# Shaping a minibinder against an Oleiagrimonas DUF4426 protein

Target, a DUF4426 domain-containing protein from Oleiagrimonas: MRSTRFRVAFGLIAGCLLSTAALAGNGVWTQGDLQIRYNALPATALPASSAQQLGVKHDSHQGLLNILVTRGKDGAETSLPADIQARAMTEAGSPVRIRVREVKDDNGISYLGVFTIRHSGTLRFDLDVTPRGAASQHIQFQHAFVVD

Starting design, a helical minibinder of 93 residues: MSRVERFLRRAFRRFGPEERREFLEFMESLERVFVAELRARGIEGLSREEFRRAFFDYVERHGLDLLFFYFQNFLGNREALSELYGLLSEQNQ

Backbone model:
Amino acid sequence: MRSTRFRVAFGLIAGCLLSTAALAGNGVWTQGDLQIRYNALPATALPASSAQQLGVKHDSHQGLLNILVTRGKDGAETSLPADIQARAMTEAGSPVRIRVREVKDDNGISYLGVFTIRHSGTLRFDLDVTPRGAASQHIQFQHAFVVD
Amino acid sequence: MSRVERFLRRAFRRFGPEERREFLEFMESLERVFVAELRARGIEGLSREEFRRAFFDYVERHGLDLLFFYFQNFLGNREALSELYGLLSEQNQ
Repeated sequence: MRSTRFRVAFGLIAGCLLSTAALAGNGVWTQGDLQIRYNALPATALPASSAQQLGVKHDSHQGLLNILVTRGKDGAETSLPADIQARAMTEAGSPVRIRVREVKDDNGISYLGVFTIRHSGTLRFDLDVTPRGAASQHIQFQHAFVVD
Repeated sequence: MSRVERFLRRAFRRFGPEERREFLEFMESLERVFVAELRARGIEGLSREEFRRAFFDYVERHGLDLLFFYFQNFLGNREALSELYGLLSEQNQ
């Protein structure tokens, strides 16, 4: 690791200014033992090699939407497939197209949405998620982005 | 110490050298995004201790699903992934 803060980090003492920094919008929808987890992030939250493996540009103007659908409880959750449609809107009301694809391996299934972040600001997301064998769910949230 | 920090410490101790390198690169990437967000909110002058606490609180509040995504797709560690499912389930409360 290049940051000395992280090489020594595992002896860290938590002292917090973040009690007021949390924003609503990223999170989880739950009904019974079904969960839909969603998170929006800039591609720069991943290492460059990881972004490359996903085929996304490692750039603060590249946005990623992660959606995970699971069933089960208390560490016995198993991911399952879903039909996903996603879109977003800027504060000015301009639409943002999100291209969603399935990411599947031996560990499970998730969904990756890719979109462009033109300017710093808040995007409002609108998701339609239909888990296999369950009713469609409509989820709305927002996330603030900072671009260089 | 937060739940996410305890999880990360346990997971890191179990990682081999390659997993440790990948994990530390990932944490560095998260740190850069966190710093950009602090700057956007005008937050400056944090001590080293304040920064560390703020960062792990940020990860717990905003990064658990990203940790899961990263572990599922890039680290491939089933034990860590199972523990992270547990943390995500607790967040659903």

The site combined a strand surface, including target R37, N39, L41, N66 and L112, with a helical and looped stretch from T44 to L54. The binder's third helix lay across both, its second met the target around P47, and its fourth reached R37 and E77. All structures and binding outcomes here came from computational prediction, not from experiment.

Each candidate carried substitutions in the parent sequence, meaning the best binder design up to that point, and was compared with it.

## The third helix

The first candidate carried Q72H/F74W. Binder Q72 had hydrogen-bonded through its backbone to target N107, and F74 had rested against target S50, Q53 and L54. The candidate was a poorer predicted binder, and its position on the target was uncertain. The larger indole may have fitted badly on the target helix, but the histidine could also have been responsible.

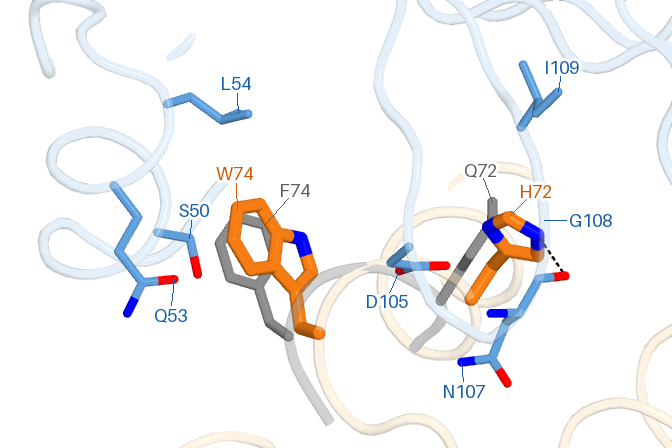
Q72H/F74W beside target S50, Q53, L54 and N107, with old side chains in gray, new ones in orange and target residues in blue. Each close-up shows one of several predicted models, with close polar atoms joined by dashes; the text goes by what most predictions agree on, which may be fewer bonds.

Next came F56P/F69D. Binder F56 had no consistent target contact, whereas F69 lay against target L46, N66 and L112. The predicted effect was strongly negative, and no reliable binding arrangement emerged. Either substitution could have done this: proline disrupts helices, and aspartate pays heavily for shedding water in a largely hydrophobic site.

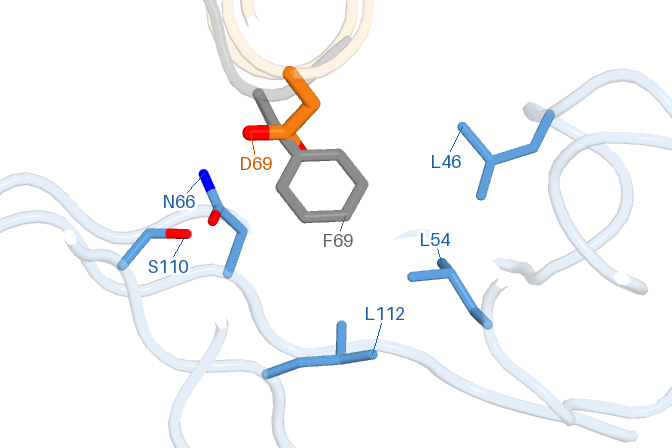
F69D, overlaid on the parent's pose, with target L46, N66 and L112.

F56R/D65Y changed the same non-contacting phenylalanine along with binder D65, which touched target N39. The predicted effect was roughly neutral, so the parent sequence stayed. In a shifted pose, Y65 contacted target G27 and N39 and hydrogen-bonded to the G27 backbone. Binder R56 reached target L12 and L17, and binder R61 met target L23. These added contacts brought no net benefit, for reasons the structure did not reveal.

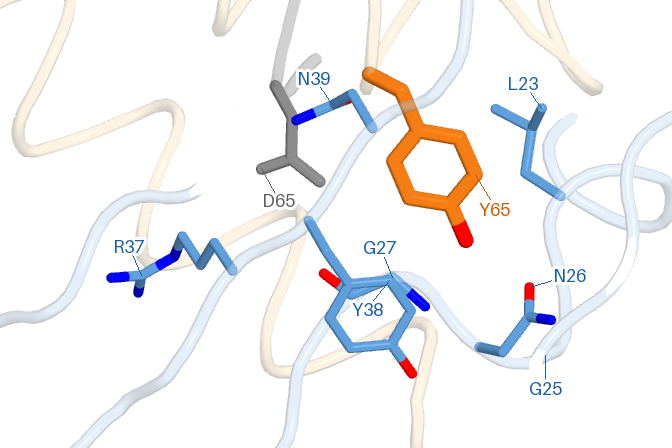
D65Y among target N26, G27, R37, Y38 and N39.

## The third helix and the C-terminal end

F74T/N92Y replaced the binder ring on target S50, Q53 and L54, together with a tail asparagine that only grazed target V28 and R37. This was a much poorer predicted binder, which could not be placed with confidence. Threonine covers less surface than phenylalanine and suits helices less well, a plausible explanation, although the tyrosine's share was unknown.

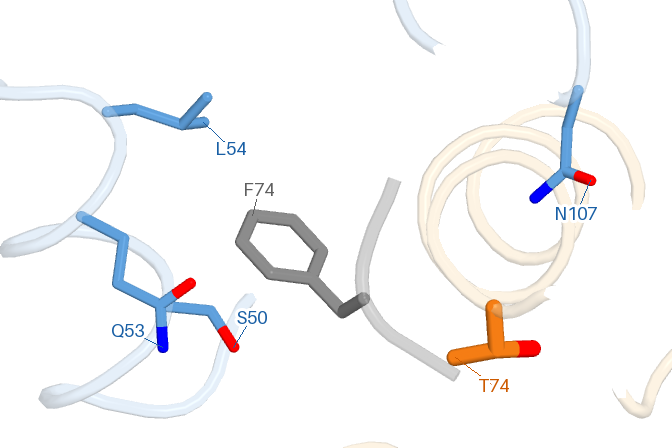
F74T, overlaid on the parent's pose, with target S50, Q53, L54 and N107.

Y85I altered a fourth-helix residue that leaned on target E77. Predicted binding was essentially unchanged, and the substitution was not adopted. I85 only brushed target G75, the pose moved, and binder L88 lost its contact with target R37. Those contacts apparently contributed little in this parent.

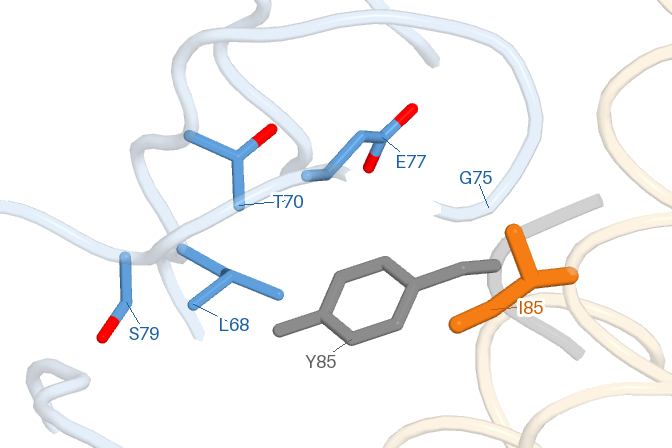
Y85I near target T70, G75 and E77.

## The second helix at target P47

F26Y added a hydroxyl to a binder ring that lay against target P47. The predicted effect was negative, and the model found no dependable pose. Aromatic rings pack well on proline, but the hydroxyl may have lacked room or a hydrogen-bonding partner.

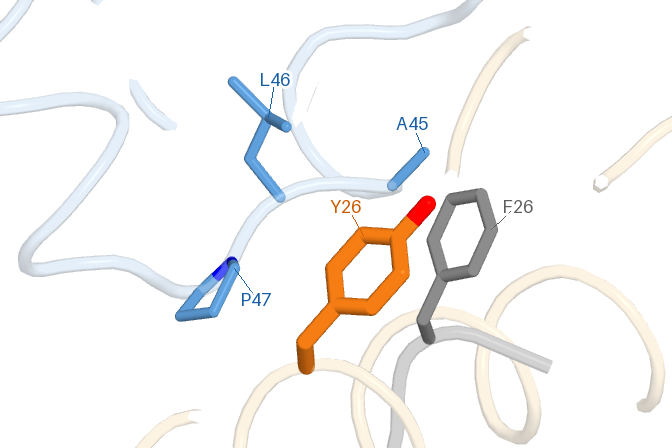
F26Y beside target A45, L46 and P47.

One helical turn along, S29W replaced a serine that touched target L46 and P47 and hydrogen-bonded to the L46 backbone. The result was a poorer predicted binder, again without a well-defined placement. Serine can sit very close to another chain's backbone, and tryptophan was probably too bulky for that gap.

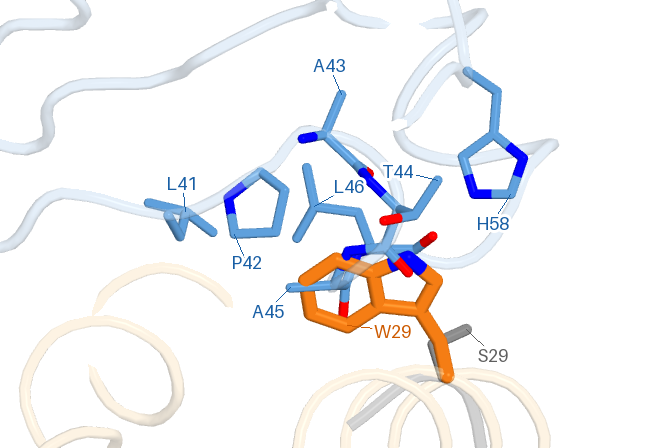
S29W, overlaid on the parent's pose, with target P42, T44, A45 and L46.

## Around target L41 and the edge of the site

In E28D/L66F, the binder's glutamate had only skimmed target R2 and S3, and its leucine had contacted target L41. This candidate was a much better predicted binder and became the parent sequence. D28 made no consistent contact, while F66 spread across target N39, A40, L41, L64 and N66. The pose shifted, and binder Q91 gained a hydrogen bond to target R37. The ring may have filled a hollow that leucine left partly empty, though neither substitution was tested alone.

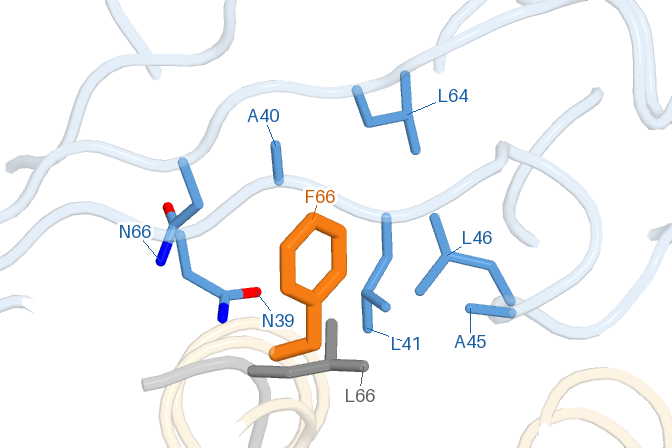
L66F among target N39, A40, L41, L64 and N66.

A40V enlarged a second-helix alanine that touched target V146. Its predicted effect was large and negative. V40 still met V146, but the binder moved: its Q72 formed a backbone hydrogen bond to target N107, and its Q91 lost the bond to target R37. The branched side chain may have crowded a close approach or weakened the helix.

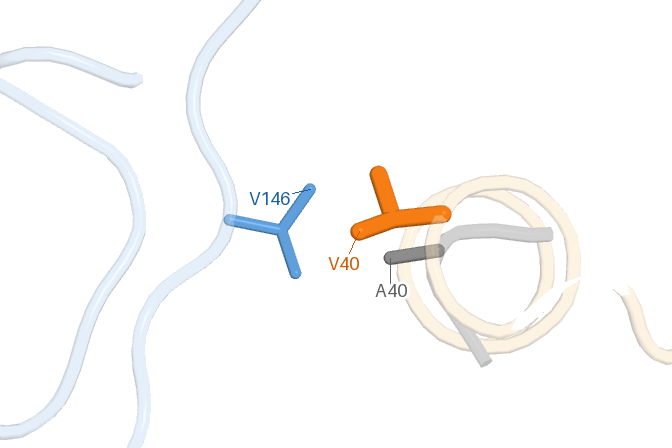
A40V next to target V146.

F69I exchanged a ring that, in this parent, contacted target L54, N66, V103 and L112. The candidate was a far poorer predicted binder. Of those partners, I69 kept only N66. As the pose changed, binder F66 lost target L64, and binder L88 and Q91 lost their hydrogen bonds to target R37. Hydrophobicity alone was evidently insufficient. Phenylalanine's breadth and reach seemed to matter, consistent with the earlier candidate containing F69D.

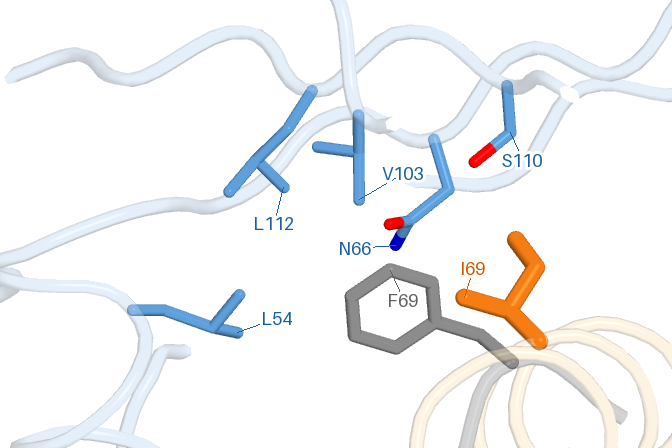
F69I with target L54, N66, V103 and L112.

## Along the second helix

F26I/A36Q changed the binder ring then lying on target L46 and P47, and an alanine at the fringe of target V146. Here the predicted effect was strongly negative. I26 retained only P47, and Q36 found no regular partner. In the altered pose, binder V33 left target T44, binder A40 left target V146, and binder H62 lost its backbone hydrogen bond to target N39. Together with F26Y, this suggested a close fit for phenylalanine, although A36Q may have contributed.

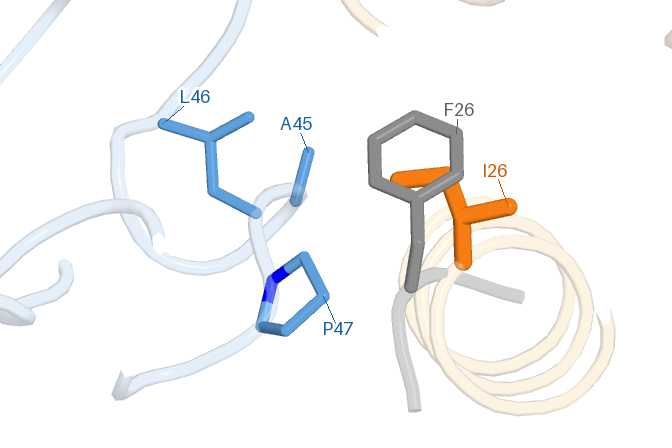
F26I beside target A45, L46 and P47.

L24E put a charge at a binder position with no sustained target contact. It gave a poorer predicted binder. E24 did form a salt bridge with target R2, in a shifted pose. An exposed ion pair near a chain end is often worth little, and it may not have repaid the loss of leucine's packing within the binder.

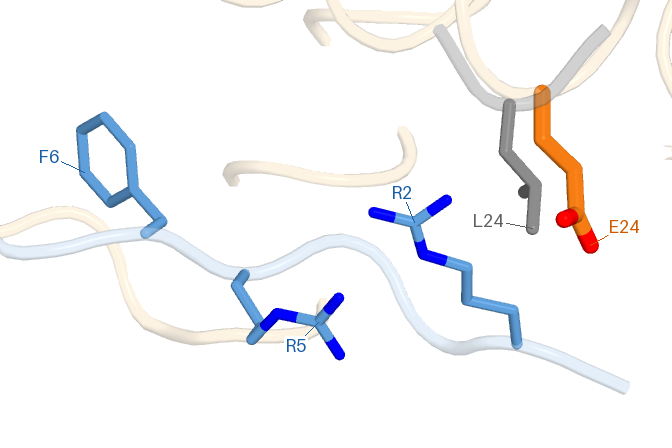
L24E near target R2, R5 and F6.

## The strand surface around target R37

D65N converted the binder carboxylate beside target N39 into an amide. The predicted effect was positive, and this candidate became the parent sequence. N65 lay against target R37 and N39 and hydrogen-bonded to the backbones of target G27 and Y38. Unlike charged aspartate, asparagine can donate hydrogen bonds to backbone carbonyls, and it is easier to bury. Tyrosine had also reached G27 without a net gain, so compact size may have helped, though that candidate had a different parent and a second substitution.

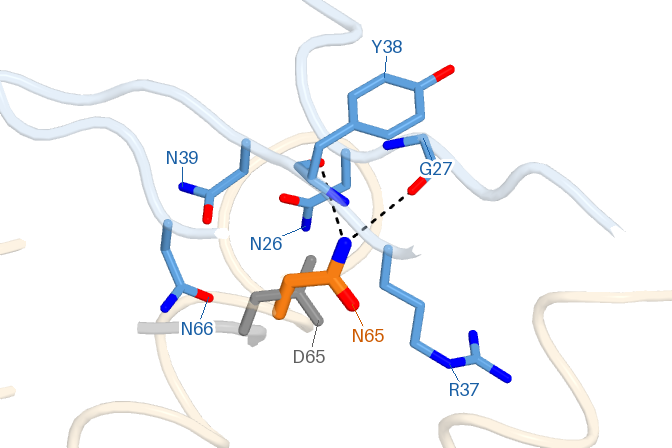
D65N among target G27, R37, Y38 and N39.

N92R changed a tail residue that by then touched target V28 and hydrogen-bonded to target T30. The candidate was a better predicted binder and took over as the parent sequence. R92 made only a glancing contact with V28, the pose shifted, and binder F69 lost its contact with target L112. The contacts did not explain the improvement.

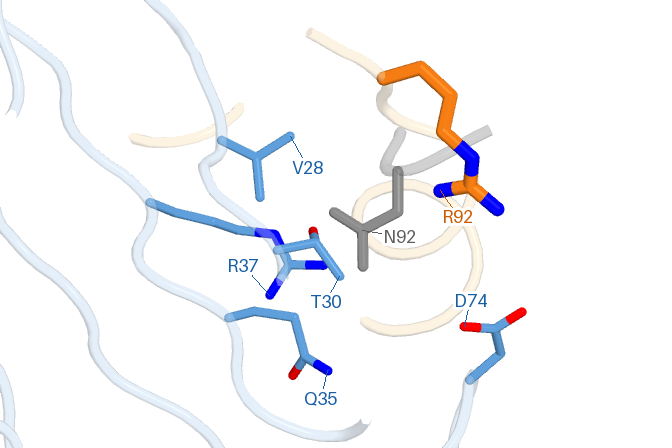
N92R near target V28, T30 and R37.

## The fourth helix and the loop before it

L87Y replaced a binder leucine that had no regular contact with the target. The predicted effect was negative. Y87 did not engage the target either, but contacts elsewhere rearranged. Binder N65 gave up packing and a backbone hydrogen bond with target N26, gaining contact with target N39 and a backbone hydrogen bond to target N66, while binder F69 picked up target V103. The cause was unclear, though tyrosine may have disturbed packing between the binder's helices.

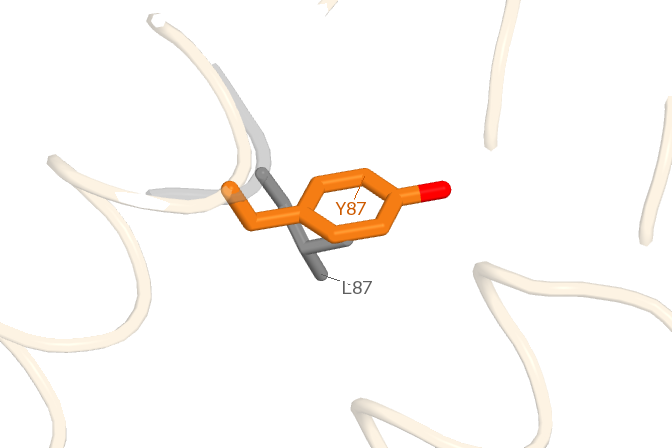
L87Y, with no target residue close enough to be drawn.

N77K changed a binder loop residue that likewise lacked a lasting target contact. This candidate was a much poorer predicted binder. K77 also stayed clear of the target, so the interface offered no explanation. Asparagine often supports turns and caps the start of a helix, and lysine may have failed in such a role.

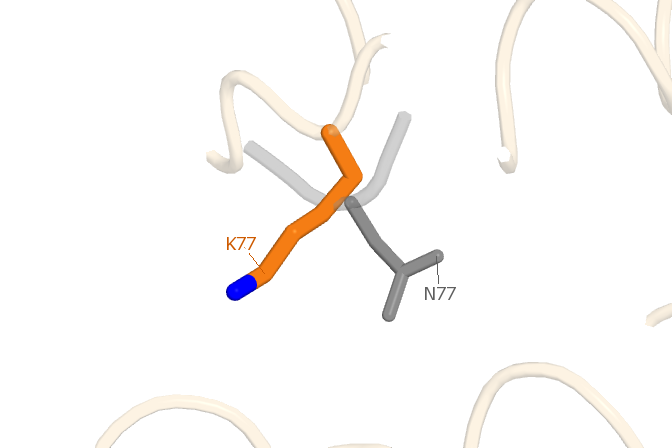
N77K, with no target residue near enough to be shown.

## The resulting interface

The best design overall carried E28D/D65N/L66F/N92R. It was a much better predicted binder than the starting design, with a confidently modelled interface.

Final sequence: MSRVERFLRRAFRRFGPEERREFLEFMDSLERVFVAELRARGIEGLSREEFRRAFFDYVERHGLNFLFFYFQNFLGNREALSELYGLLSEQRQ

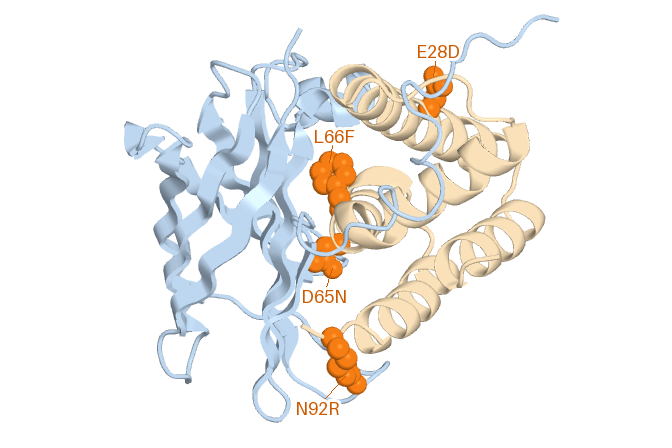
The whole final complex, with the target in pale blue, the binder in pale orange and side chains that differ from the start as orange spheres.

The predictions favored a core of binder phenylalanines. In the final model, F66 covered target L41, A45, L46 and L64, F69 met target L54 and N66, and F26 lay on target P47. Binder F74 rested on target S50, Q53 and L54. Single substitutions supported phenylalanine at 26 and 69, whereas the evidence at 66 and 74 came only from paired changes.

Beside that core, the predictions favored a compact, neutral hydrogen-bond donor at binder position 65, facing the backbones of target G27 and Y38. They also preferred small residues at close approaches: binder S29 by target L46, and binder A40 by target V146. Arginine was favored over asparagine at binder position 92, without an evident reason.

The predictions argued against shrinking or hydroxylating the core rings, crowding the small positions, and trading binder L24 for a peripheral salt bridge. They also favored keeping binder N77 and L87, even though neither made steady contact with the target.